# Antibody edits against a Eubacteriales glycosyltransferase

The target is a glycosyltransferase from Eubacteriales, possibly a single domain of it.

Target sequence: MRSLDMKYSVLMPVYRKENPSYFYRAALSMMKQSVPPDEFVLVCDGPLTEELDAVIRELEETWFEQVKVVRLPENRGI

Starting antibody Fv, with each chain numbered sequentially: VH: EVQLQESGPGLVQPSQSLSITCTVSGFSDNYKGVHWVRQSPGKGLEWLGVIFLVDVTDYNAAFISRLSISKDNSKSQVFFKMNSLQTNDTAIYFCVRPEYGRRAFEYWGQGTLVTVSA VL: DVLMTQTPLSLPVSLGDQASISCRSSQTLLTSKGNNRLEWYLQKPGQSPKLLIYKASNRASGVPDRFSGSGSGTDFTLKISRVEAADLGVYYCFQNYFMQLTFGGGTKLEIK

Folding the sequences together gives this model.
Amino acid sequence: MRSLDMKYSVLMPVYRKENPSYFYRAALSMMKQSVPPDEFVLVCDGPLTEELDAVIRELEETWFEQVKVVRLPENRGI
Amino acid sequence: EVQLQESGPGLVQPSQSLSITCTVSGFSDNYKGVHWVRQSPGKGLEWLGVIFLVDVTDYNAAFISRLSISKDNSKSQVFFKMNSLQTNDTAIYFCVRPEYGRRAFEYWGQGTLVTVSA
Amino acid sequence: DVLMTQTPLSLPVSLGDQASISCRSSQTLLTSKGNNRLEWYLQKPGQSPKLLIYKASNRASGVPDRFSGSGSGTDFTLKISRVEAADLGVYYCFQNYFMQLTFGGGTKLEIK
């Protein structure tokens, strides 16, 4: 086999109390896998802070094709 | 108009540290990642690292032990520091910003030549 | 790390010739959305690099149509149908799919 033929998705919850730097660092580490995910889904569990929304916007702009954002209207817990 | 401008020391002695400042202007916001790239006679273009919105950094593995990137958003400046320079670190150093949506390096500074010589 | 291998290292031409530059990656650059995360840059002497091609085949703004990019997955080609003096310099391919962003080693397009 000349290359890895793996497809997988990552699902990552985020809510308003997340530390923006730790969140971005965690997301980046998953994108840095030797076989990057085919789809990286961020589930926003309720409204987020402005800082988290800005960080998510940068992530989307950086990883445009792999990142999807799903916004839930209110926090339901993890 | 988007502009990036590097300011560096020119000449550095072996084993010393290199500090370069990139001044960024003309963006509607200053939240975008700033990358560093160098060009040397021996290796051509090399990506060195990036600093993102929340001061998250990522470095080329070959440089991670001696490279740090930081920023001061109030001055629209990004700081590049590399320790333990050797003669093969002689290069033109660029700060670079991508065009989002394409992730293409659309915006390059003019580059600053750093010569490492006794 | 993704290795990016360019051939040739030097490409001597006469003005008006067609030129062809190859870039190979050690891993596929084709995303599940059908985009190849491969770019071509030209650096003329004394200048910063300038983007020519993004997503393997899309010309950047202002790039003449005599430049064309092709290929998919691991094998990519840049062609110049009629070389002009303004095209001389060093060409680099670049991958931006995997972190640890990497350039090819460069191809110098120069006059015979």

All structures and binding changes here are computational predictions, not experimental observations.

## The heavy CDR2 and the two CDR3 loops

Trial 1 is heavy V56I + heavy D58Q + light M99D. Heavy V56 rests on target Y24, heavy D58 forms a salt bridge with target K32, and light M99 lies against target L28, K32 and W63. Predicted affinity decreases sharply, and the complex cannot be placed reliably. Removing a charge pair and putting a carboxylate beside hydrophobic residues could both be costly. The starting design remains the incumbent, the best so far and the base for the next edits.

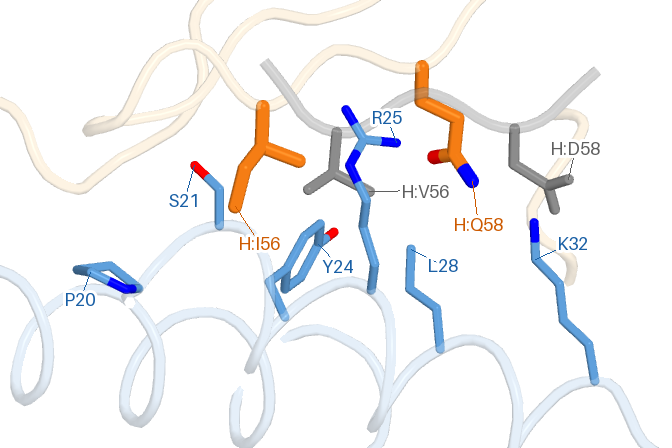
Heavy V56I + heavy D58Q near target Y24, L28 and K32, with old side chains gray, new ones orange and target residues blue. Throughout, dashed lines are the polar contacts of just the one model drawn; the description keeps to bonds found in a majority of the models.

Trial 2 combines heavy D58Q + light Y97V + light F98I. Besides the aspartate that pairs with target K32, this replaces aromatics touching target Q66 and P36, respectively. The modelled interaction gets much weaker, with no dependable pose. D58Q is common to both trials, but shrinking two rings could also explain the loss.

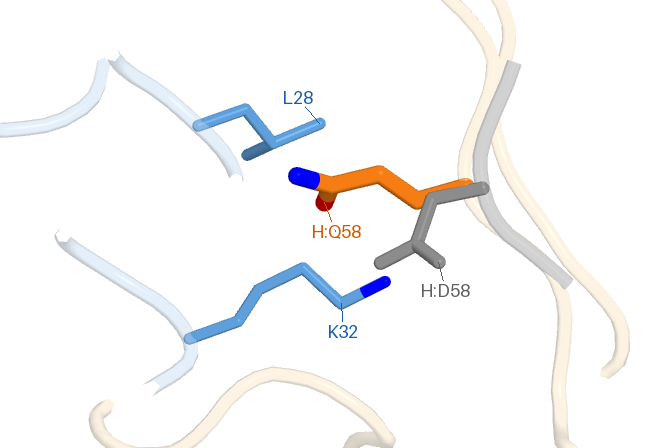
Heavy D58Q laid onto the earlier design's pose, beside target L28 and K32.

In trial 3, heavy V54E + heavy R103P + light F98Y, the valine sits among target P20, S21, Y24 and V55. The arginine contacts target T62 and W63, hydrogen bonding to the backbone of T62, and the phenylalanine meets target P36. The set is expected to hurt badly and leaves the pose uncertain. Glutamate probably suits the valine's largely nonpolar site poorly, and proline cannot donate the arginine's hydrogen bond.

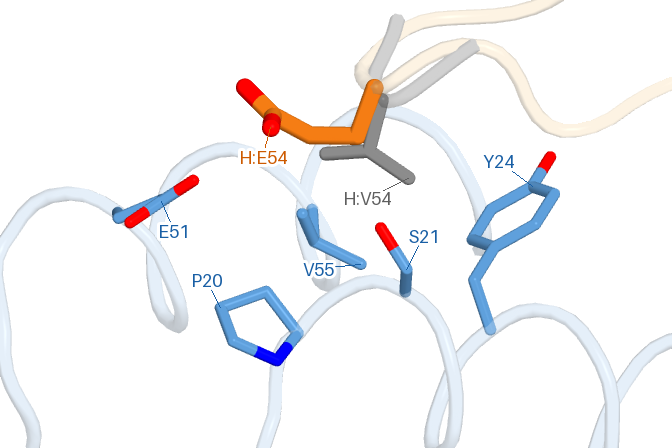
Heavy V54E laid onto the earlier design's pose, among target P20, S21, Y24, E51 and V55.

## Around target E61 and E65

Trial 4 is the single edit light R37M, at a CDR1 arginine that only grazes target E65. Predicted affinity increases, and this becomes the incumbent. The methionine settles against E65. The arginine had no salt bridge to lose, so a flexible neutral chain that fits against the glutamate plausibly offers more than a poorly placed charge.

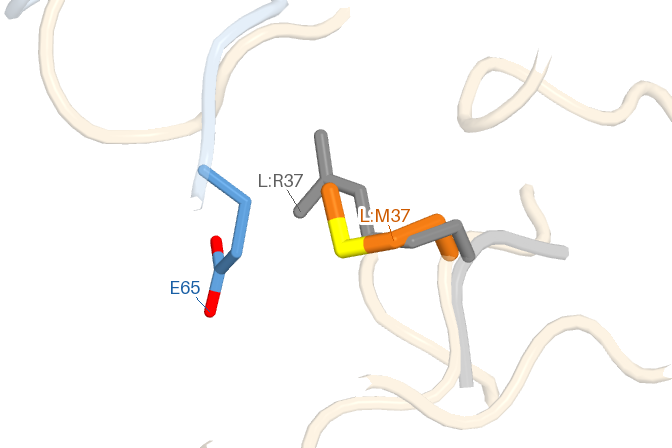
Light R37M beside target E65.

Trial 5 tests heavy K32L, where the lysine leans on target E61. The modelled interaction gets weaker, so the lysine stays. Leucine still touches E61, but heavy L53 loses contact with target V55. The lysine formed a salt bridge with E61 in the starting design, so its charge may be useful in this arrangement of the loops.

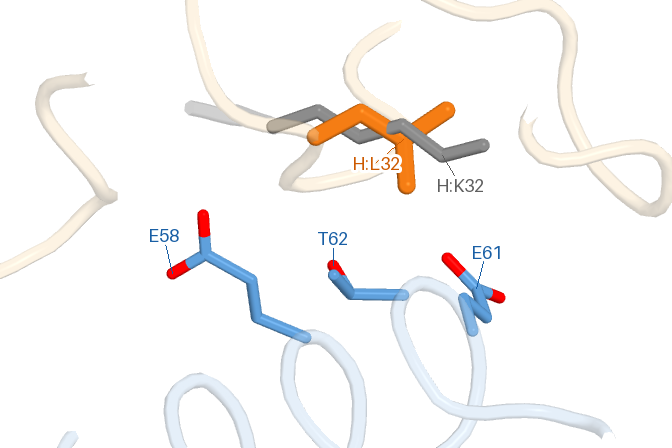
Heavy K32L with target E58, E61 and T62.

Trial 6 makes heavy Y100R + heavy G101H + light Y97N. The heavy tyrosine lies against target E61, the light one against target Q66, and the glycine has no stable partner. Predicted affinity decreases, and the edits are dropped. Heavy R100 gains a salt bridge with E61, light N97 a hydrogen bond with Q66, and heavy V54 a backbone hydrogen bond to target S21. Heavy H101 finds no partner, and heavy L53 again leaves target V55. Exposed polar bonds must compete with water, and may not repay the loss of two rings and a flexible glycine.

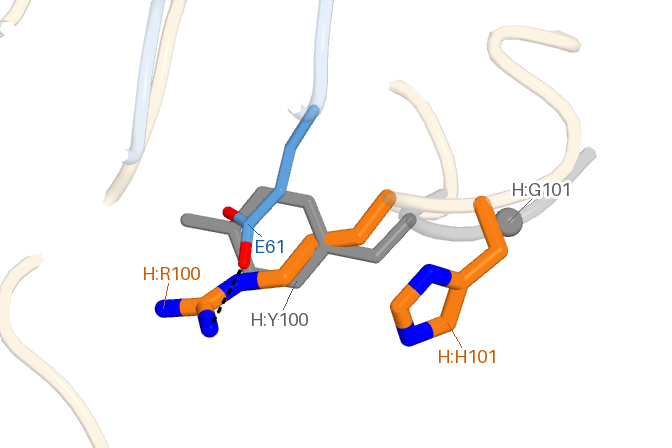
Heavy Y100R + heavy G101H near target E61.

## The helical face from target Y24 to W63

Trial 7 pairs heavy L53I + light M99A. The leucine touches target A54 and V55, with its backbone hydrogen bonded to target E58, while the methionine now contacts only target K32. The pair is expected to help and is carried forward. Isoleucine keeps the leucine's contacts and adds packing against E58, and alanine still reaches K32. Elsewhere, heavy Y31 engages target E61 and heavy R103 hydrogen bonds to target Q66. The branched isoleucine may fit the helix better, though either edit could be responsible.

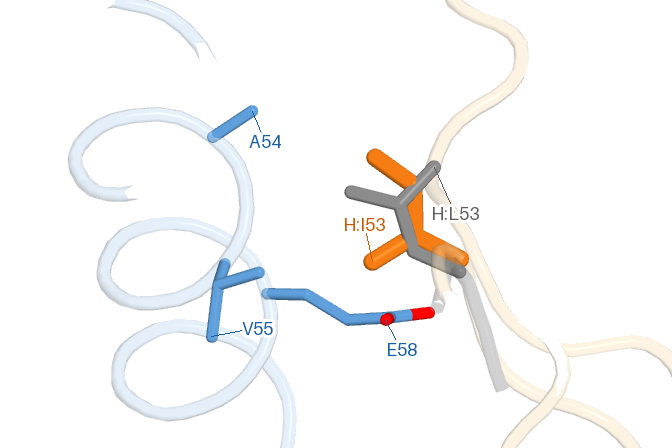
Heavy L53I against target A54, V55 and E58.

Trial 8 is heavy D58G + heavy G101L + light T31Q. The aspartate touches target L28 and pairs with target K32, the glycine brushes target F64, and the threonine hydrogen bonds to target E65. Predicted affinity falls steeply, with no trustworthy pose. The K32 salt bridge is removed once more, and the two larger side chains may also crowd the interface.

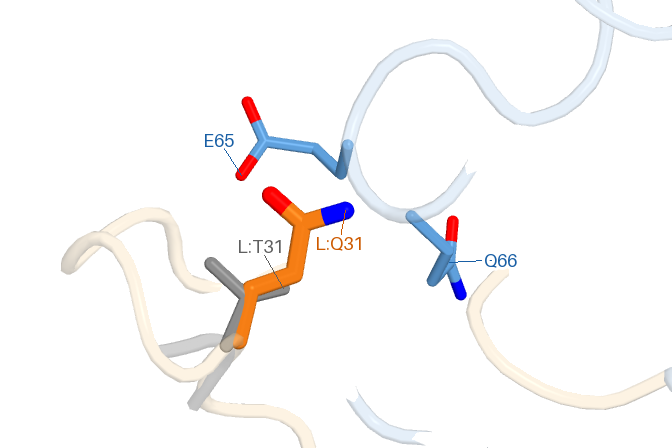
Light T31Q laid onto the earlier design's pose, near target E65 and Q66.

Trial 9, heavy E99D, shortens a CDR3 residue with no lasting target contact. Predicted affinity is essentially unchanged, and the incumbent stays. The aspartate makes no contact either. A salt bridge from heavy K32 to target E61 and contact between light Y97 and target Q66 reappear, without evident benefit.

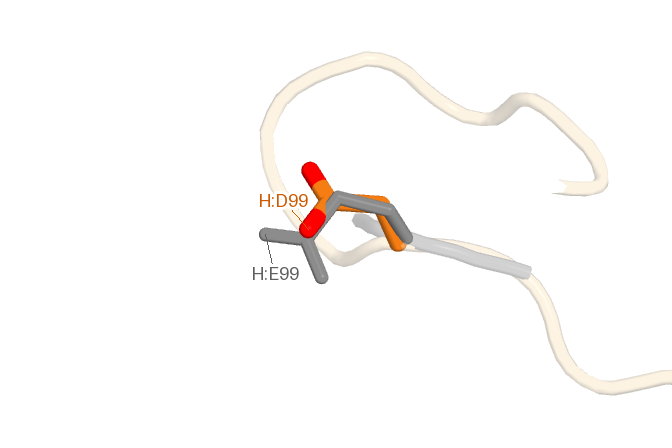
Heavy E99D, with no target residue close enough to be drawn.

Trial 10 changes neighbours, heavy F52K + heavy I53F. The phenylalanine spans target Y24 and E58, and the isoleucine covers target A54, V55 and E58. The modelled interaction becomes far weaker and the pose unreliable. Lysine would put a charge where a ring was packed, and the new phenylalanine may be too bulky for the isoleucine's site.

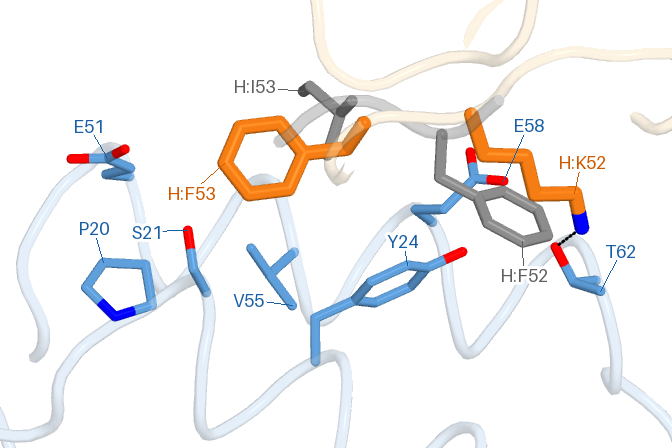
Heavy F52K + heavy I53F, with target residues including Y24, V55 and E58.

Trial 11 tries heavy F52D + heavy G101K + light F98G. These positions meet target Y24 and E58, the edge of target F64, and target P36, respectively. A large decrease in affinity is predicted, again without a settled pose. Two aromatic contacts go at once, and the aspartate may be repelled by E58.

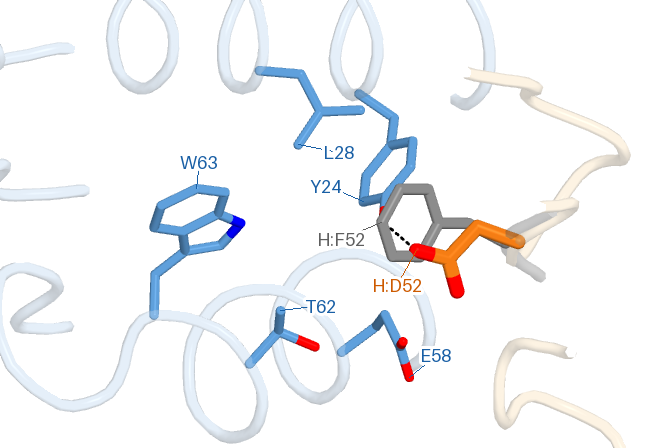
Heavy F52D among target Y24, L28, E58, T62 and W63.

## The heavy loops and target E60 to Q66

Trial 12 is heavy R102S + heavy R103K + light T31S. Heavy R102 skims target F64. Heavy R103 runs along target T62, W63 and F64, hydrogen bonding to the T62 backbone and to Q66, and light T31 bonds to target E65. The modelled interaction gets stronger, giving a new incumbent.

Heavy K103 now bonds to the backbone of target E60, lies along E61 and T62, and forms a salt bridge with E65. Light S31 preserves the threonine's contacts, while heavy S102 has no steady ones. Heavy H35 and F52 close on target W63, heavy Y31 moves from target E61 to A54, and light K33 loses a bond to the target F64 backbone. The lysine's fit is an attractive explanation, but it is not tested alone.

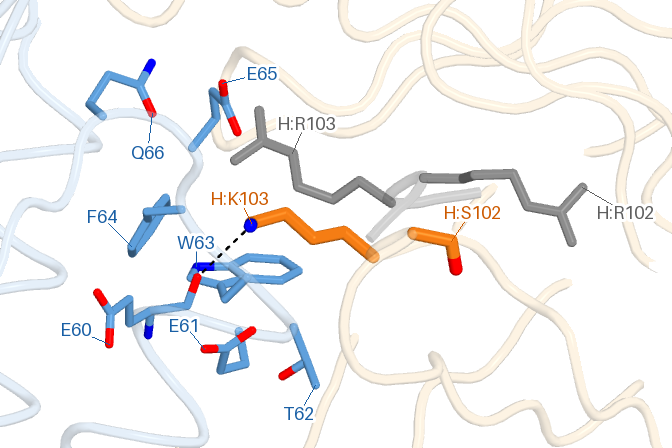
Heavy R103K + heavy R102S beside target E60 through Q66.

Trial 13 keeps both positions aromatic with heavy F52W + heavy Y100F. The phenylalanine sits among target Y24, E58 and W63, and the tyrosine against target R57, E61 and T62. These edits are expected to hurt greatly, and no convincing pose emerges. Tryptophan may overfill its site, or the tyrosine hydroxyl may matter, although it shows no hydrogen bond to the target.

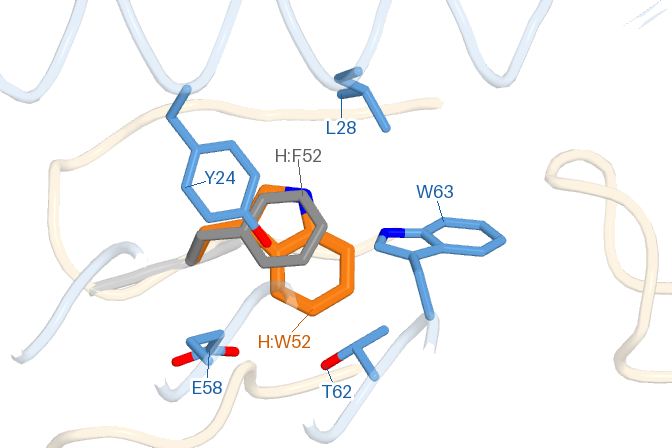
Heavy F52W among target Y24, L28, E58, T62 and W63.

Trial 14 introduces heavy D29L + heavy K32L + heavy V54L. The aspartate has no stable contact, and the lysine now only glances off target E58 and T62. The valine touches target Y24 and bonds through its backbone to target S21. Predicted affinity increases, and all three edits are kept.

Heavy L32 packs against target E58 and T62, heavy L54 reaches target P20, S21 and E51, and heavy L29 stays clear. Heavy I53 picks up target Y24, heavy K103 adds target W63, and heavy G101 makes a backbone-to-backbone hydrogen bond with target E61. K32L was unfavourable alone in trial 5. With the lysine no longer on E61, replacing it may cost less, or the other edits may outweigh it.

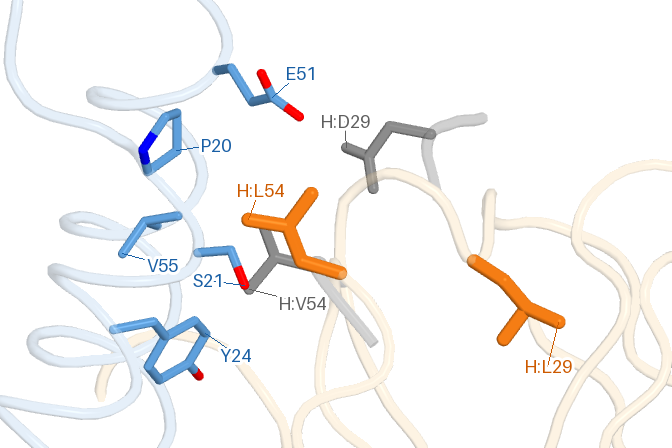
Heavy V54L + heavy D29L, with target P20, S21, Y24, E51 and V55.

## The light CDR1 and its neighbours

Trial 15 is heavy L32F + heavy K103N + light S32R. The leucine contacts target E58 and T62, and the lysine spans target E60 to E65. The serine lies at the fringe of target D38, E39 and K68. The modelled interaction gets much weaker.

Light R32 gains salt bridges with target D38 and E39 and a hydrogen bond to target S9. However, heavy N103 keeps only target T62, and heavy F32 scarcely reaches target E58. Heavy G33 loses its backbone bond to E58, and heavy H35 and V50 leave target W63. New charge pairs at the rim apparently cannot offset a loosened centre.

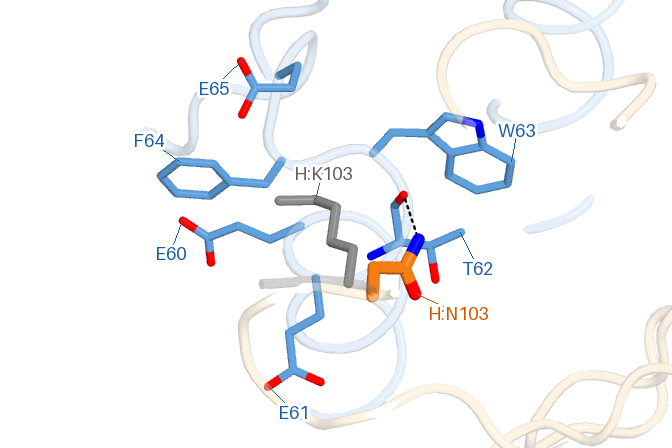
Heavy K103N beside target E60 through E65.

Trial 16 tests light K33Q. The lysine hydrogen bonds to the backbone of target E65 and V67 and touches E65 and K68. Predicted affinity holds about level, and the incumbent is retained. Glutamine keeps the E65 backbone bond and the K68 contact but loses V67, while heavy L54 slips off target S21. Removing a like charge beside K68 may balance those losses.

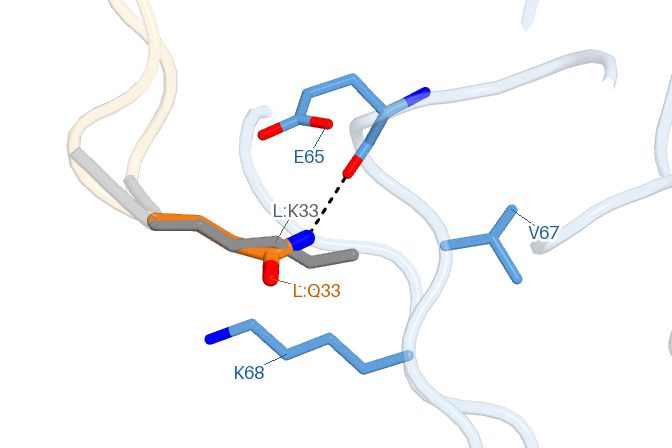
Light K33Q with target E65, V67 and K68.

## What this target wants from a binder

The best design is that of trial 14, with a confident modelled interface and much higher predicted affinity than the start. It carries heavy D29L + K32L + L53I + V54L + R102S + R103K and light T31S + R37M + M99A.

Final sequence: VH: EVQLQESGPGLVQPSQSLSITCTVSGFSLNYLGVHWVRQSPGKGLEWLGVIFILDVTDYNAAFISRLSISKDNSKSQVFFKMNSLQTNDTAIYFCVRPEYGSKAFEYWGQGTLVTVSA VL: DVLMTQTPLSLPVSLGDQASISCRSSQTLLSSKGNNMLEWYLQKPGQSPKLLIYKASNRASGVPDRFSGSGSGTDFTLKISRVEAADLGVYYCFQNYFAQLTFGGGTKLEIK

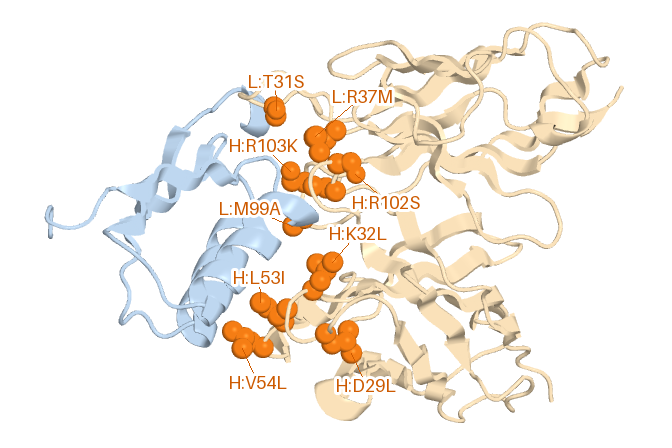
The final complex, with the target pale blue, the binder pale orange and side chains that differ from the start as orange spheres.

The predictions favor close hydrophobic packing on the target's helices: phenylalanine at heavy 52 between target Y24, L28, E58 and W63, and medium aliphatic chains at heavy 53 and 54. Heavy H35, heavy V50 and light L101 also surround W63. The backbones of heavy G33 and I53 bond to target E58, and that of heavy G101 to target E61.

They favor charge where it has a well-placed partner, with heavy D58 facing target K32 and heavy K103 reaching target E65. Around E65, a small hydroxyl at light 31, asparagine at light 35 and methionine at light 37 fit well. The rings of heavy Y100, light Y97 and light F98 are worth keeping.

Variants that replace heavy F52, D58 or G101, put charge at heavy 54, or shorten heavy 103 all fare worse in the predictions. Each comes with other edits, so these are cautions rather than isolated effects. Above all, the predictions argue against trading central packing for extra salt bridges at the edge.